The target was an ABC transporter substrate-binding protein from Marinomonas.

Target sequence: MSVRHCIAGALALLGFTLAQAHPHIWVDSDYSLKIDSPSVDAVSAHWEFDLFTSASLIAEFDVDGDGTLDGQEKFNTAEALKNLEKSSYFIRVKVDGEDVTPASYTVTDVEVNNQLLQMELGVSLPNKVNLQSHTLSLAFGDESNYFAMVVPESGLLNLSGRLAETCTPTVRDAEAYQIEAWVDLRCDP

Starting minibinder sequence: MRKFSKEEILELYREFAKEYRKNDPDYAEYYEAVKDKLIEVFGYSEEQAEEIVSAANYLLRLILY

Predicted complex (target, then binder):
Amino acid sequence: MSVRHCIAGALALLGFTLAQAHPHIWVDSDYSLKIDSPSVDAVSAHWEFDLFTSASLIAEFDVDGDGTLDGQEKFNTAEALKNLEKSSYFIRVKVDGEDVTPASYTVTDVEVNNQLLQMELGVSLPNKVNLQSHTLSLAFGDESNYFAMVVPESGLLNLSGRLAETCTPTVRDAEAYQIEAWVDLRCDP
Amino acid sequence: MRKFSKEEILELYREFAKEYRKNDPDYAEYYEAVKDKLIEVFGYSEEQAEEIVSAANYLLRLILY
Repeated sequence: MSVRHCIAGALALLGFTLAQAHPHIWVDSDYSLKIDSPSVDAVSAHWEFDLFTSASLIAEFDVDGDGTLDGQEKFNTAEALKNLEKSSYFIRVKVDGEDVTPASYTVTDVEVNNQLLQMELGVSLPNKVNLQSHTLSLAFGDESNYFAMVVPESGLLNLSGRLAETCTPTVRDAEAYQIEAWVDLRCDP
Repeated sequence: MRKFSKEEILELYREFAKEYRKNDPDYAEYYEAVKDKLIEVFGYSEEQAEEIVSAANYLLRLILY
């Protein structure tokens, strides 16, 4: 009540600056891709929520209050996180520089690790991408900047599988301030 | 101000969630209690505490509705 009396003189500007684009939720995020064929049709994304966000999610879904998520609690958390599909999980995909809308998203795992909530997400592409002839590009970004999608300096895209050694991920700085980096992936013929 | 480990903060959320979950279906009393503890015990300003609980509420509304 008393705090409201102090903002009368600049209501529109001060009130709206509190609603402006500064992050409120931080997510450490990265991608993984297993390459056993030159063509891929899916990637995995990994999220680790910040401390306060993790605590509130654990408090919501940890029914027996033991500080972990088990069986049904993990399932219920995964079901709720499907609602982030309306934001595309802040995932950006390009092939040869052209935007690609993923065909589907699947929450494949939810865990608590070091008391932080982590999510694994399967991202299906609408078409197979031959990495020997096309460049796949991946990034994270929330245009509203409510989520800060924080990416690692190395390891934004983690490769595995039989052909991984023939493929070179290249990280580049993004031009948009909501996106920390893009990773471009191409494999040798 | 006292610095708190992430373990101490998570334990605070677990204790409050355990206490209020059964009797507060919209979590209004829970969030006020968390905010009060962030101020009184952990030394956050009212504005910082409000930002923290508002972000948690925003995310829960986003994933539950």

All structures and binding outcomes below were computed, and none was measured.

The first design, p.Tyr13Trp/p.Ile63Phe, sharply lowered predicted affinity. In the starting binder, Tyr13 on helix 1 rested against target Ala55 and Ser56. Ile63 on helix 3 lay among target Phe61, Ala80 and Leu84, its backbone hydrogen-bonded to target Asn83. The variant gave no reliable model of the complex. Either larger ring may have crowded its site, and the starting binder remained the incumbent.

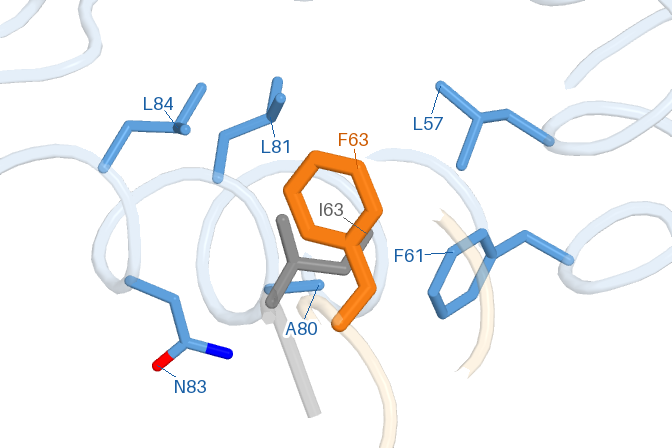
The p.Ile63Phe substitution near target Phe61, Ala80 and Leu84, with the old side chain in gray, the new one in orange and target residues in blue. Only one of the repeated predictions is pictured each time, with dashes for its possible hydrogen bonds; the discussion ignores those that don't recur across predictions.

Given p.Glu51Asn/p.Ile63Asp, the binder was expected to bind far worse, and it could not be placed with confidence. Its Glu51, on helix 3, had only grazed target His22 and His24. Suspicion therefore fell more on Asp63, since a carboxylate is costly to bury among nonpolar groups, though the pair was not separated.

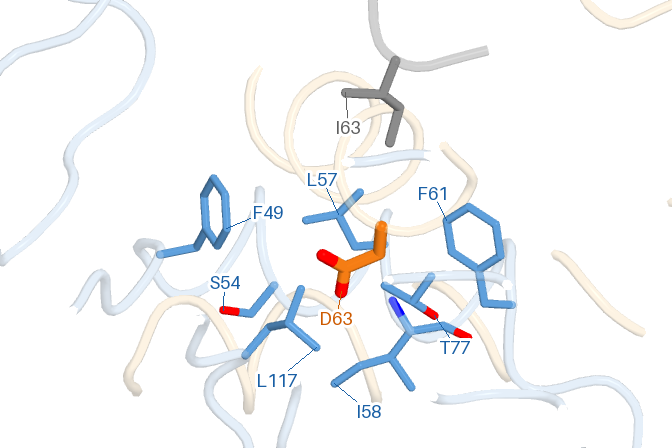
The p.Ile63Asp variant laid onto the earlier pose, with target Phe49, Leu57, Ile58 and Phe61.

The bottom line on p.Ala17Arg/p.Ile63Thr was much poorer predicted binding, again without a dependable complex. Binder Ala17, on helix 1, had touched target Ala59, and arginine added length and charge there. Threonine kept the branching of Ile63 but was smaller and more polar, plausibly a poor match for its hydrophobic site. Either change could have been responsible.

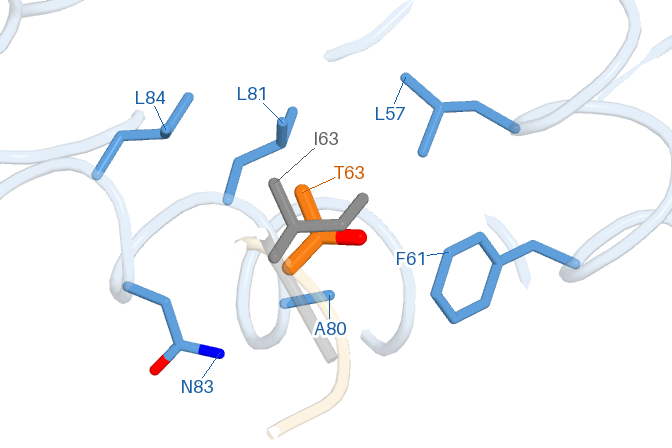
The p.Ile63Thr substitution near target Phe61, Ala80 and Leu84.

Modelling placed p.Arg14Asp below the incumbent. Arg14, on binder helix 1, had lain against target Gly67, whereas the aspartate variant had no trustworthy pose. That target loop carries several acidic residues, so a short, negatively charged side chain may have been repelled while also losing reach.

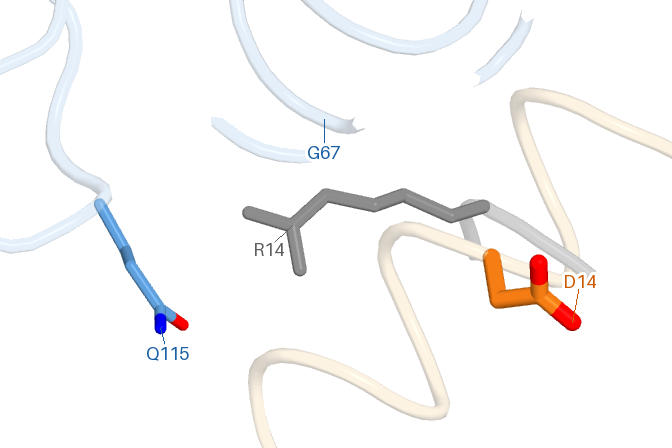
The p.Arg14Asp variant laid onto the earlier pose, with target Gly67 and Gln115.

Introducing p.Tyr58His/p.Leu62Tyr greatly weakened predicted binding. On binder helix 3, Tyr58 had met target Tyr146, and Leu62 had fitted against target Leu84 and Phe147. No convincing complex emerged. A smaller, more polar ring at 58 or a bulkier one at 62 could have spoiled this hydrophobic patch.

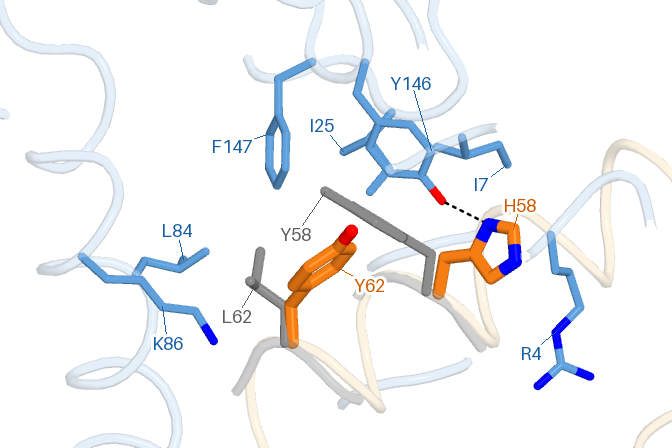
The p.Tyr58His/p.Leu62Tyr substitutions with target Leu84, Tyr146 and Phe147.

The effect of p.Lys6Arg/p.Arg14Leu was to raise predicted affinity. On binder helix 1, Arg6 kept the lysine's contact with target Leu51 and its hydrogen bond to the backbone of target Asn114, while also reaching target Gln115 and Leu116. Leu14 lay against target Ala59, Asp62 and Gly65, leaving target Gly67 to binder Leu10, although binder Ala17 eased away from target Ala59. Broader packing at either substituted position could explain the gain. This design became the incumbent.

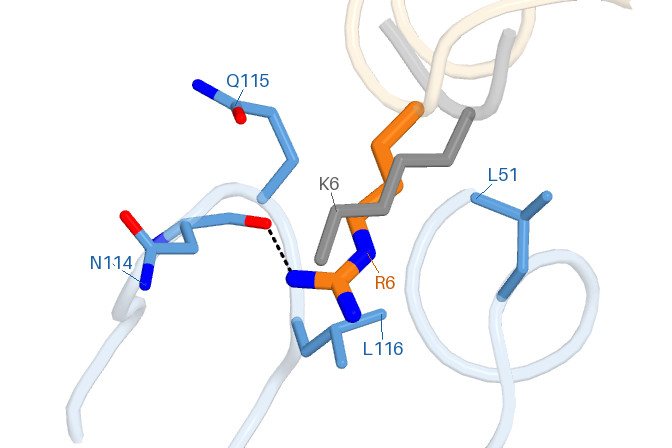
The p.Lys6Arg substitution with target Leu51, Asn114, Gln115 and Leu116.

With p.Ala56Lys, the binder was predicted to bind far worse. Ala56, on helix 3, had only brushed target Ser56, yet the lysine variant could not be reliably positioned. So faint a contact did not explain the loss, though the site may have had no suitable partner for a positive charge.

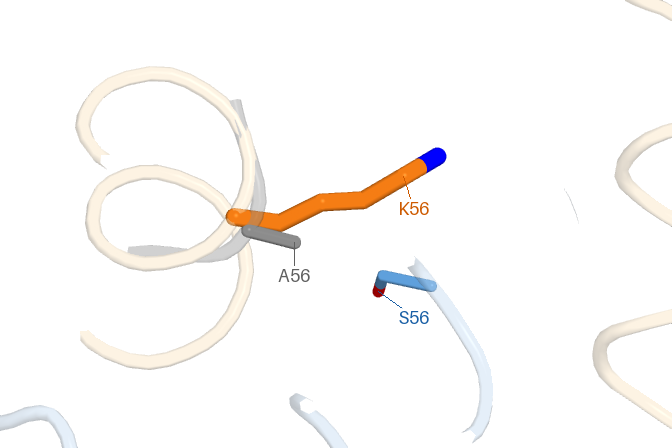
The p.Ala56Lys substitution beside target Ser56.

For p.Ala17Arg alone, the computed verdict was improved binding. The binder's alanine now scarcely reached target Ala59, whereas arginine lay against it and formed a salt bridge with target Glu60. A long, basic side chain evidently suited this acidic stretch, and it was carried forward. In hindsight, Thr63 was the likelier cause of the third design's loss, although the background had since changed.

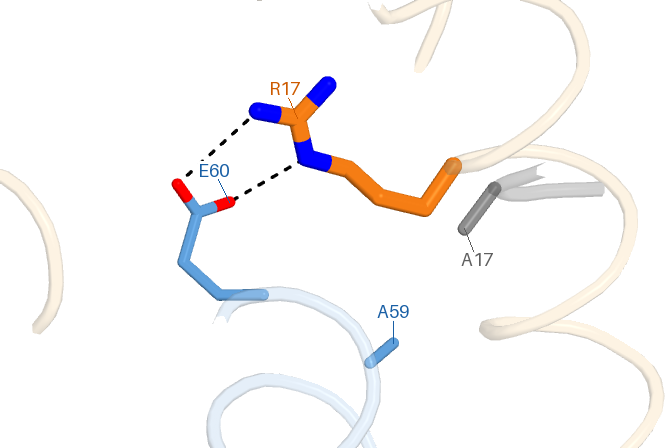
The p.Ala17Arg substitution with target Ala59 and Glu60.

Prediction put p.Tyr13Phe/p.Glu47Tyr far above the incumbent. Binder Phe13 covered target Ala55 and Ser56 just as tyrosine had, and Tyr47 on helix 3 skimmed target His22, where glutamate had made no lasting contact. Binder Leu59 and Leu62 picked up target Thr53 and Phe147 respectively, while binder Ile63 lost target Leu81. Shedding the hydroxyl at 13 may have made that ring easier to bury, but these modest changes did not account for so large a gain. Both substitutions were kept.

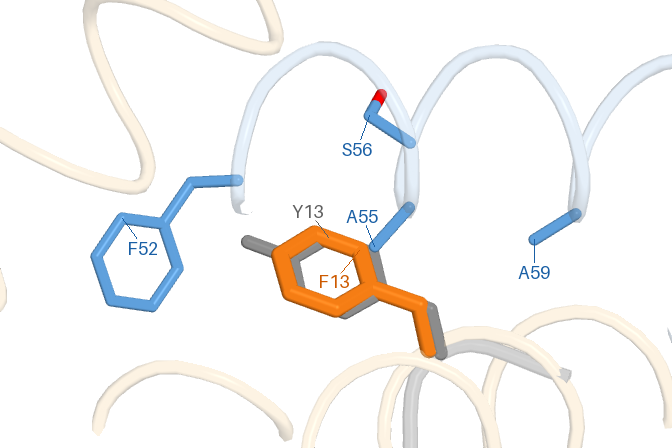
The p.Tyr13Phe substitution with target Phe52, Ala55, Ser56 and Ala59.

Adding p.Arg17Met/p.Ile63Val weakened modelled binding. Binder Met17 still touched target Ala59 but could not keep the salt bridge to target Glu60. Binder Val63 retained target Ala80, Leu84 and the backbone hydrogen bond to Asn83, but fell short of Phe61. Each substitution gave up an interaction, so either could have contributed, and the incumbent stood.

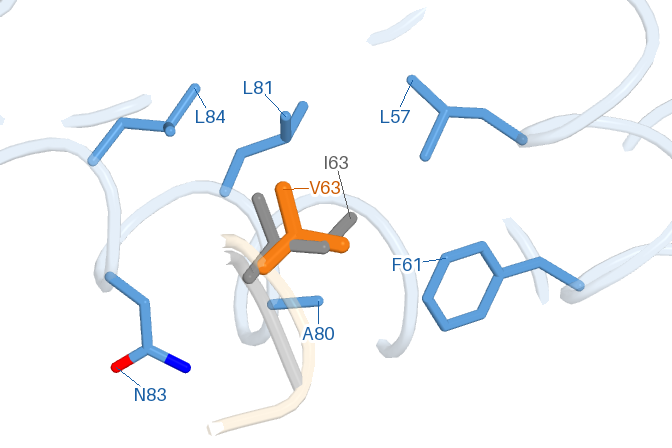
The p.Ile63Val substitution with target Phe61, Ala80, Asn83 and Leu84.

In the models, p.Tyr27His/p.Leu64Ile left affinity about unchanged. His27, in a binder loop, preserved the tyrosine's hydrogen bond and packing with target Glu60, as another ring with a hydrogen-bond donor might. Ile64 on helix 3 stayed against target Glu60 but lost target Phe61. Elsewhere, binder Glu7 gained target Gln115 and binder Leu59 lost target Thr53. The pair appeared tolerated but was not adopted.

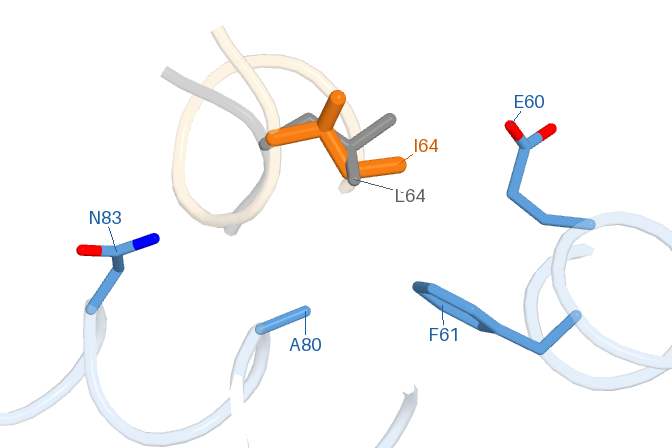
The p.Leu64Ile substitution near target Glu60 and Phe61.

A binder carrying p.Ala56Glu was expected to bind much as the incumbent did. Unlike alanine, glutamate pressed against target Phe52, Thr53 and Ser56, hydrogen-bonding to both the side chain and the backbone of Thr53. However, it also approached the like charge of target Asp50, and binder Leu59 and Leu62 lost some packing. Gains and costs may have cancelled, and alanine stayed. Length alone therefore seemed not to explain the earlier result with lysine.

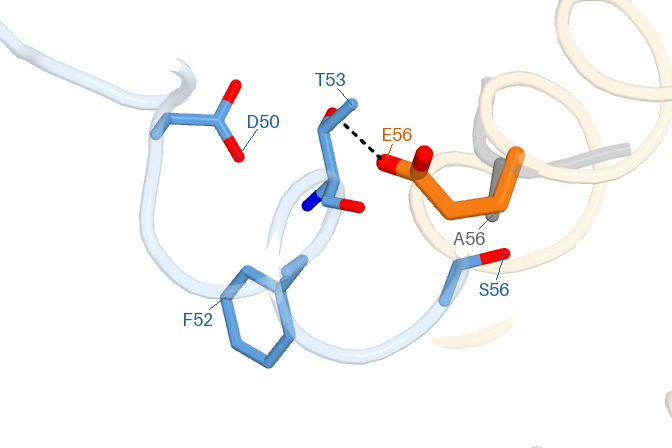
The p.Ala56Glu substitution with target Asp50, Phe52, Thr53 and Ser56.

The upshot of p.Gln48Glu/p.Tyr65Asn was essentially unaffected predicted binding. Binder position 48, on helix 3, made no persistent target contact as either residue, and the terminal position 65 only grazed target Asn83 before and after. Both presumably lay too far out to matter much, and neither change was retained.

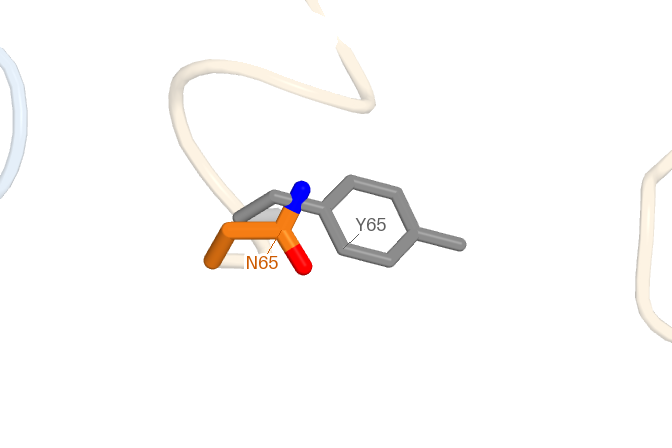
The p.Tyr65Asn substitution, with no target residue close enough to be drawn.

Computation placed p.Leu14Arg/p.Arg17Ala, which restored the starting residues at both positions, far below the incumbent. Binder Arg14 formed a salt bridge with target Asp62 and a hydrogen bond to the backbone of target Gly65, while Ala17 lost hold of target Ala59 and Glu60. Binder Arg21 took up a salt bridge with target Glu60, but binder Leu10 and Tyr27 lost packing. New charge pairs thus did not guarantee a better design. The result agreed with the isolated benefit of Arg17, while leaving the share of Leu14 uncertain.

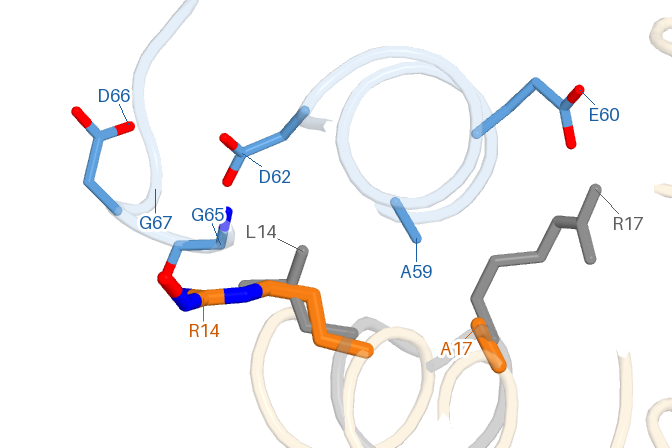
The p.Leu14Arg/p.Arg17Ala substitutions with target Ala59, Glu60, Asp62 and Gly65.

Making p.Arg21His/p.Tyr58Ile weakened predicted binding. From a binder loop, Arg21 had hydrogen-bonded to the backbone of target Ala59 and Glu60, which the shorter histidine no longer reached. Binder Ile58 still met target Tyr146, but binder Glu51 lost its hydrogen bond to target His22, and binder Leu62 lost packing with target Phe147. The missing arginine was a plausible cause, though not an isolated one, and the incumbent was kept.

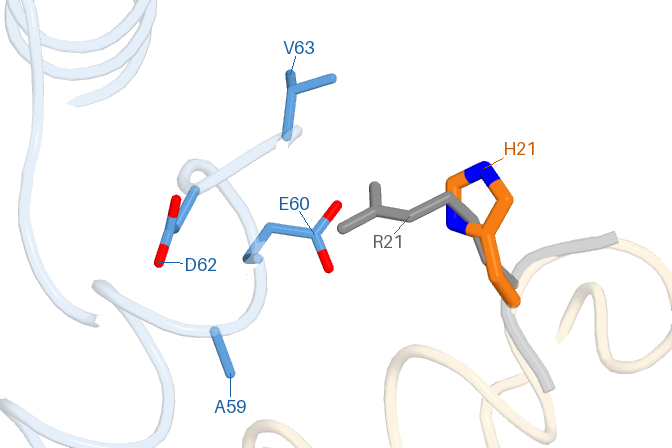
The p.Arg21His substitution near target Ala59, Glu60, Asp62 and Val63.

What p.Tyr31Leu/p.Tyr44Phe did was raise computed affinity. Tyr31, on binder helix 2, had hydrogen-bonded to target Ser56, whereas leucine made no steady contact. Phe44, in a binder loop, remained against target Phe52, and binder Glu7 and Leu59 gained target Gln115 and Ile25 respectively. Those extra contacts had also appeared in designs that did not improve, so they explained little. A less polar surface around target Phe52 may have helped, and the lost hydrogen bond seemed dispensable. This became the incumbent.

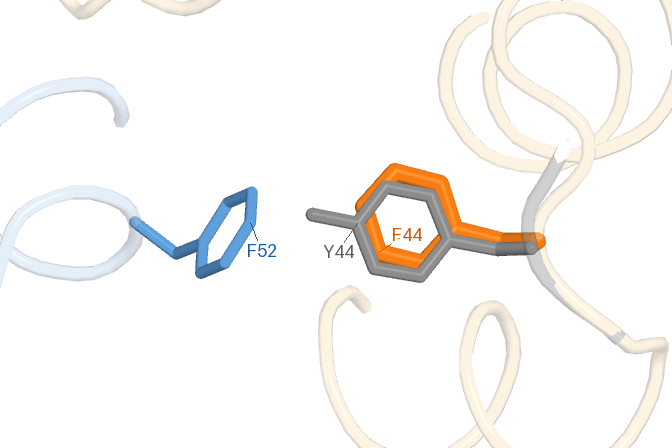
The p.Tyr44Phe substitution beside target Phe52.

Given p.Ile9Val/p.Ile63Trp, the binder was likely, by prediction, to bind worse. Val9 on helix 1 kept the isoleucine's contacts with target Leu51 and Phe52. Binder Trp63 held target Phe61 and Ala80 and reached Leu57 and Leu81, but lost Leu84. The backbone hydrogen bond to target Asn83 passed to binder Leu62, and binder Leu64 came away from target Glu60 and Phe61. The large ring seemed to displace the end of the helix, though Val9 could have contributed. Neither was kept.

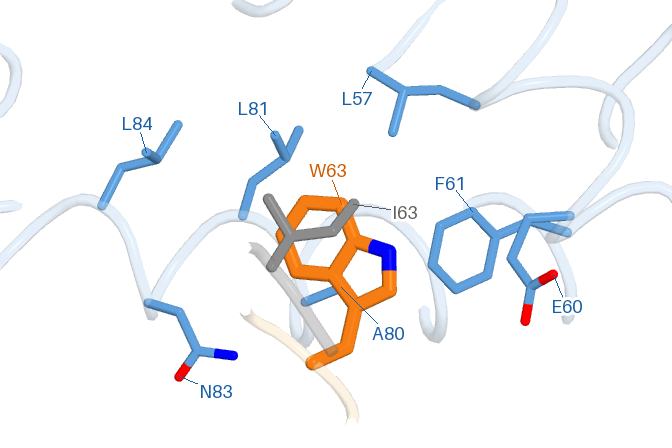
The p.Ile63Trp substitution with target Leu57, Phe61, Ala80 and Leu81.

The verdict on p.Ala56Pro/p.Tyr58Phe was much poorer predicted binding, with no credible complex. Binder Ala56 had sat lightly by target Ser56, and binder Tyr58 against target Tyr146. Proline lacks the backbone NH that a helix needs, so distortion of helix 3 was the more plausible cause, although the lost hydroxyl at 58 was not tested separately.

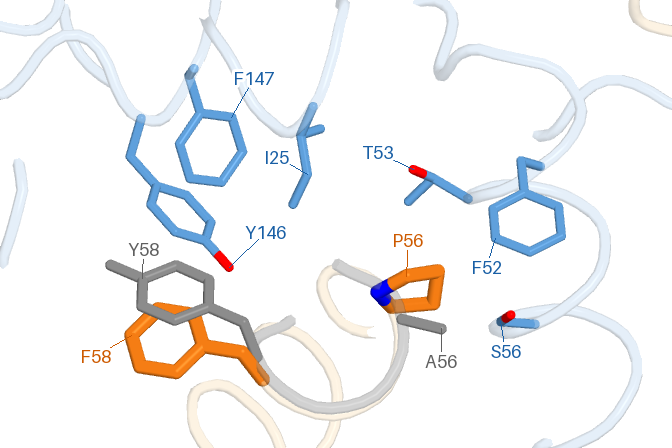
The p.Ala56Pro/p.Tyr58Phe substitutions with target Phe52, Ser56, Tyr146 and Phe147.

The best design overall carried p.Lys6Arg/p.Tyr13Phe/p.Arg14Leu/p.Ala17Arg/p.Tyr31Leu/p.Tyr44Phe/p.Glu47Tyr. It had a confidently modelled interface and was predicted to bind far better than the starting binder.

Final sequence: MRKFSREEILELFLEFRKEYRKNDPDYAEYLEAVKDKLIEVFGFSEYQAEEIVSAANYLLRLILY

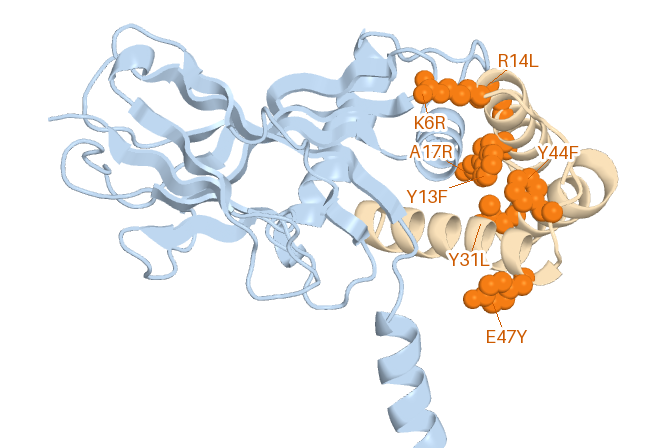
The whole final complex, with the target in pale blue, the binder in pale orange and side chains that differ from the start as orange spheres.

The predictions favored a hydrophobic face with polar contacts at its edges. Binder Phe4, Ile9, Phe44 and Ile52 gathered around target Phe52, while binder Leu10, Phe13 and Leu14 followed the target helix from Ala55 to Ala59. On helix 3, binder Tyr58 met target Tyr146, and binder Leu59, Leu62, Ile63 and Leu64 covered the patch formed by target Leu57, Phe61, Leu84 and Phe147. Position 63 appeared to need a medium-sized aliphatic side chain: every design that replaced its isoleucine fared worse, though each carried a second substitution.

At the edges, the models favored long, basic side chains on the binder: Arg17 paired with target Glu60, Arg21 bonded to the nearby target backbone, and Arg6 reached the loop at target Asn114. Of these, only Arg17 was shown to help on its own. The predictions argued against aspartate at binder position 14 and lysine at 56 and, less directly, against proline within helix 3, shorter replacements for Arg17 or Arg21, and polar or bulky residues at 62 and 63.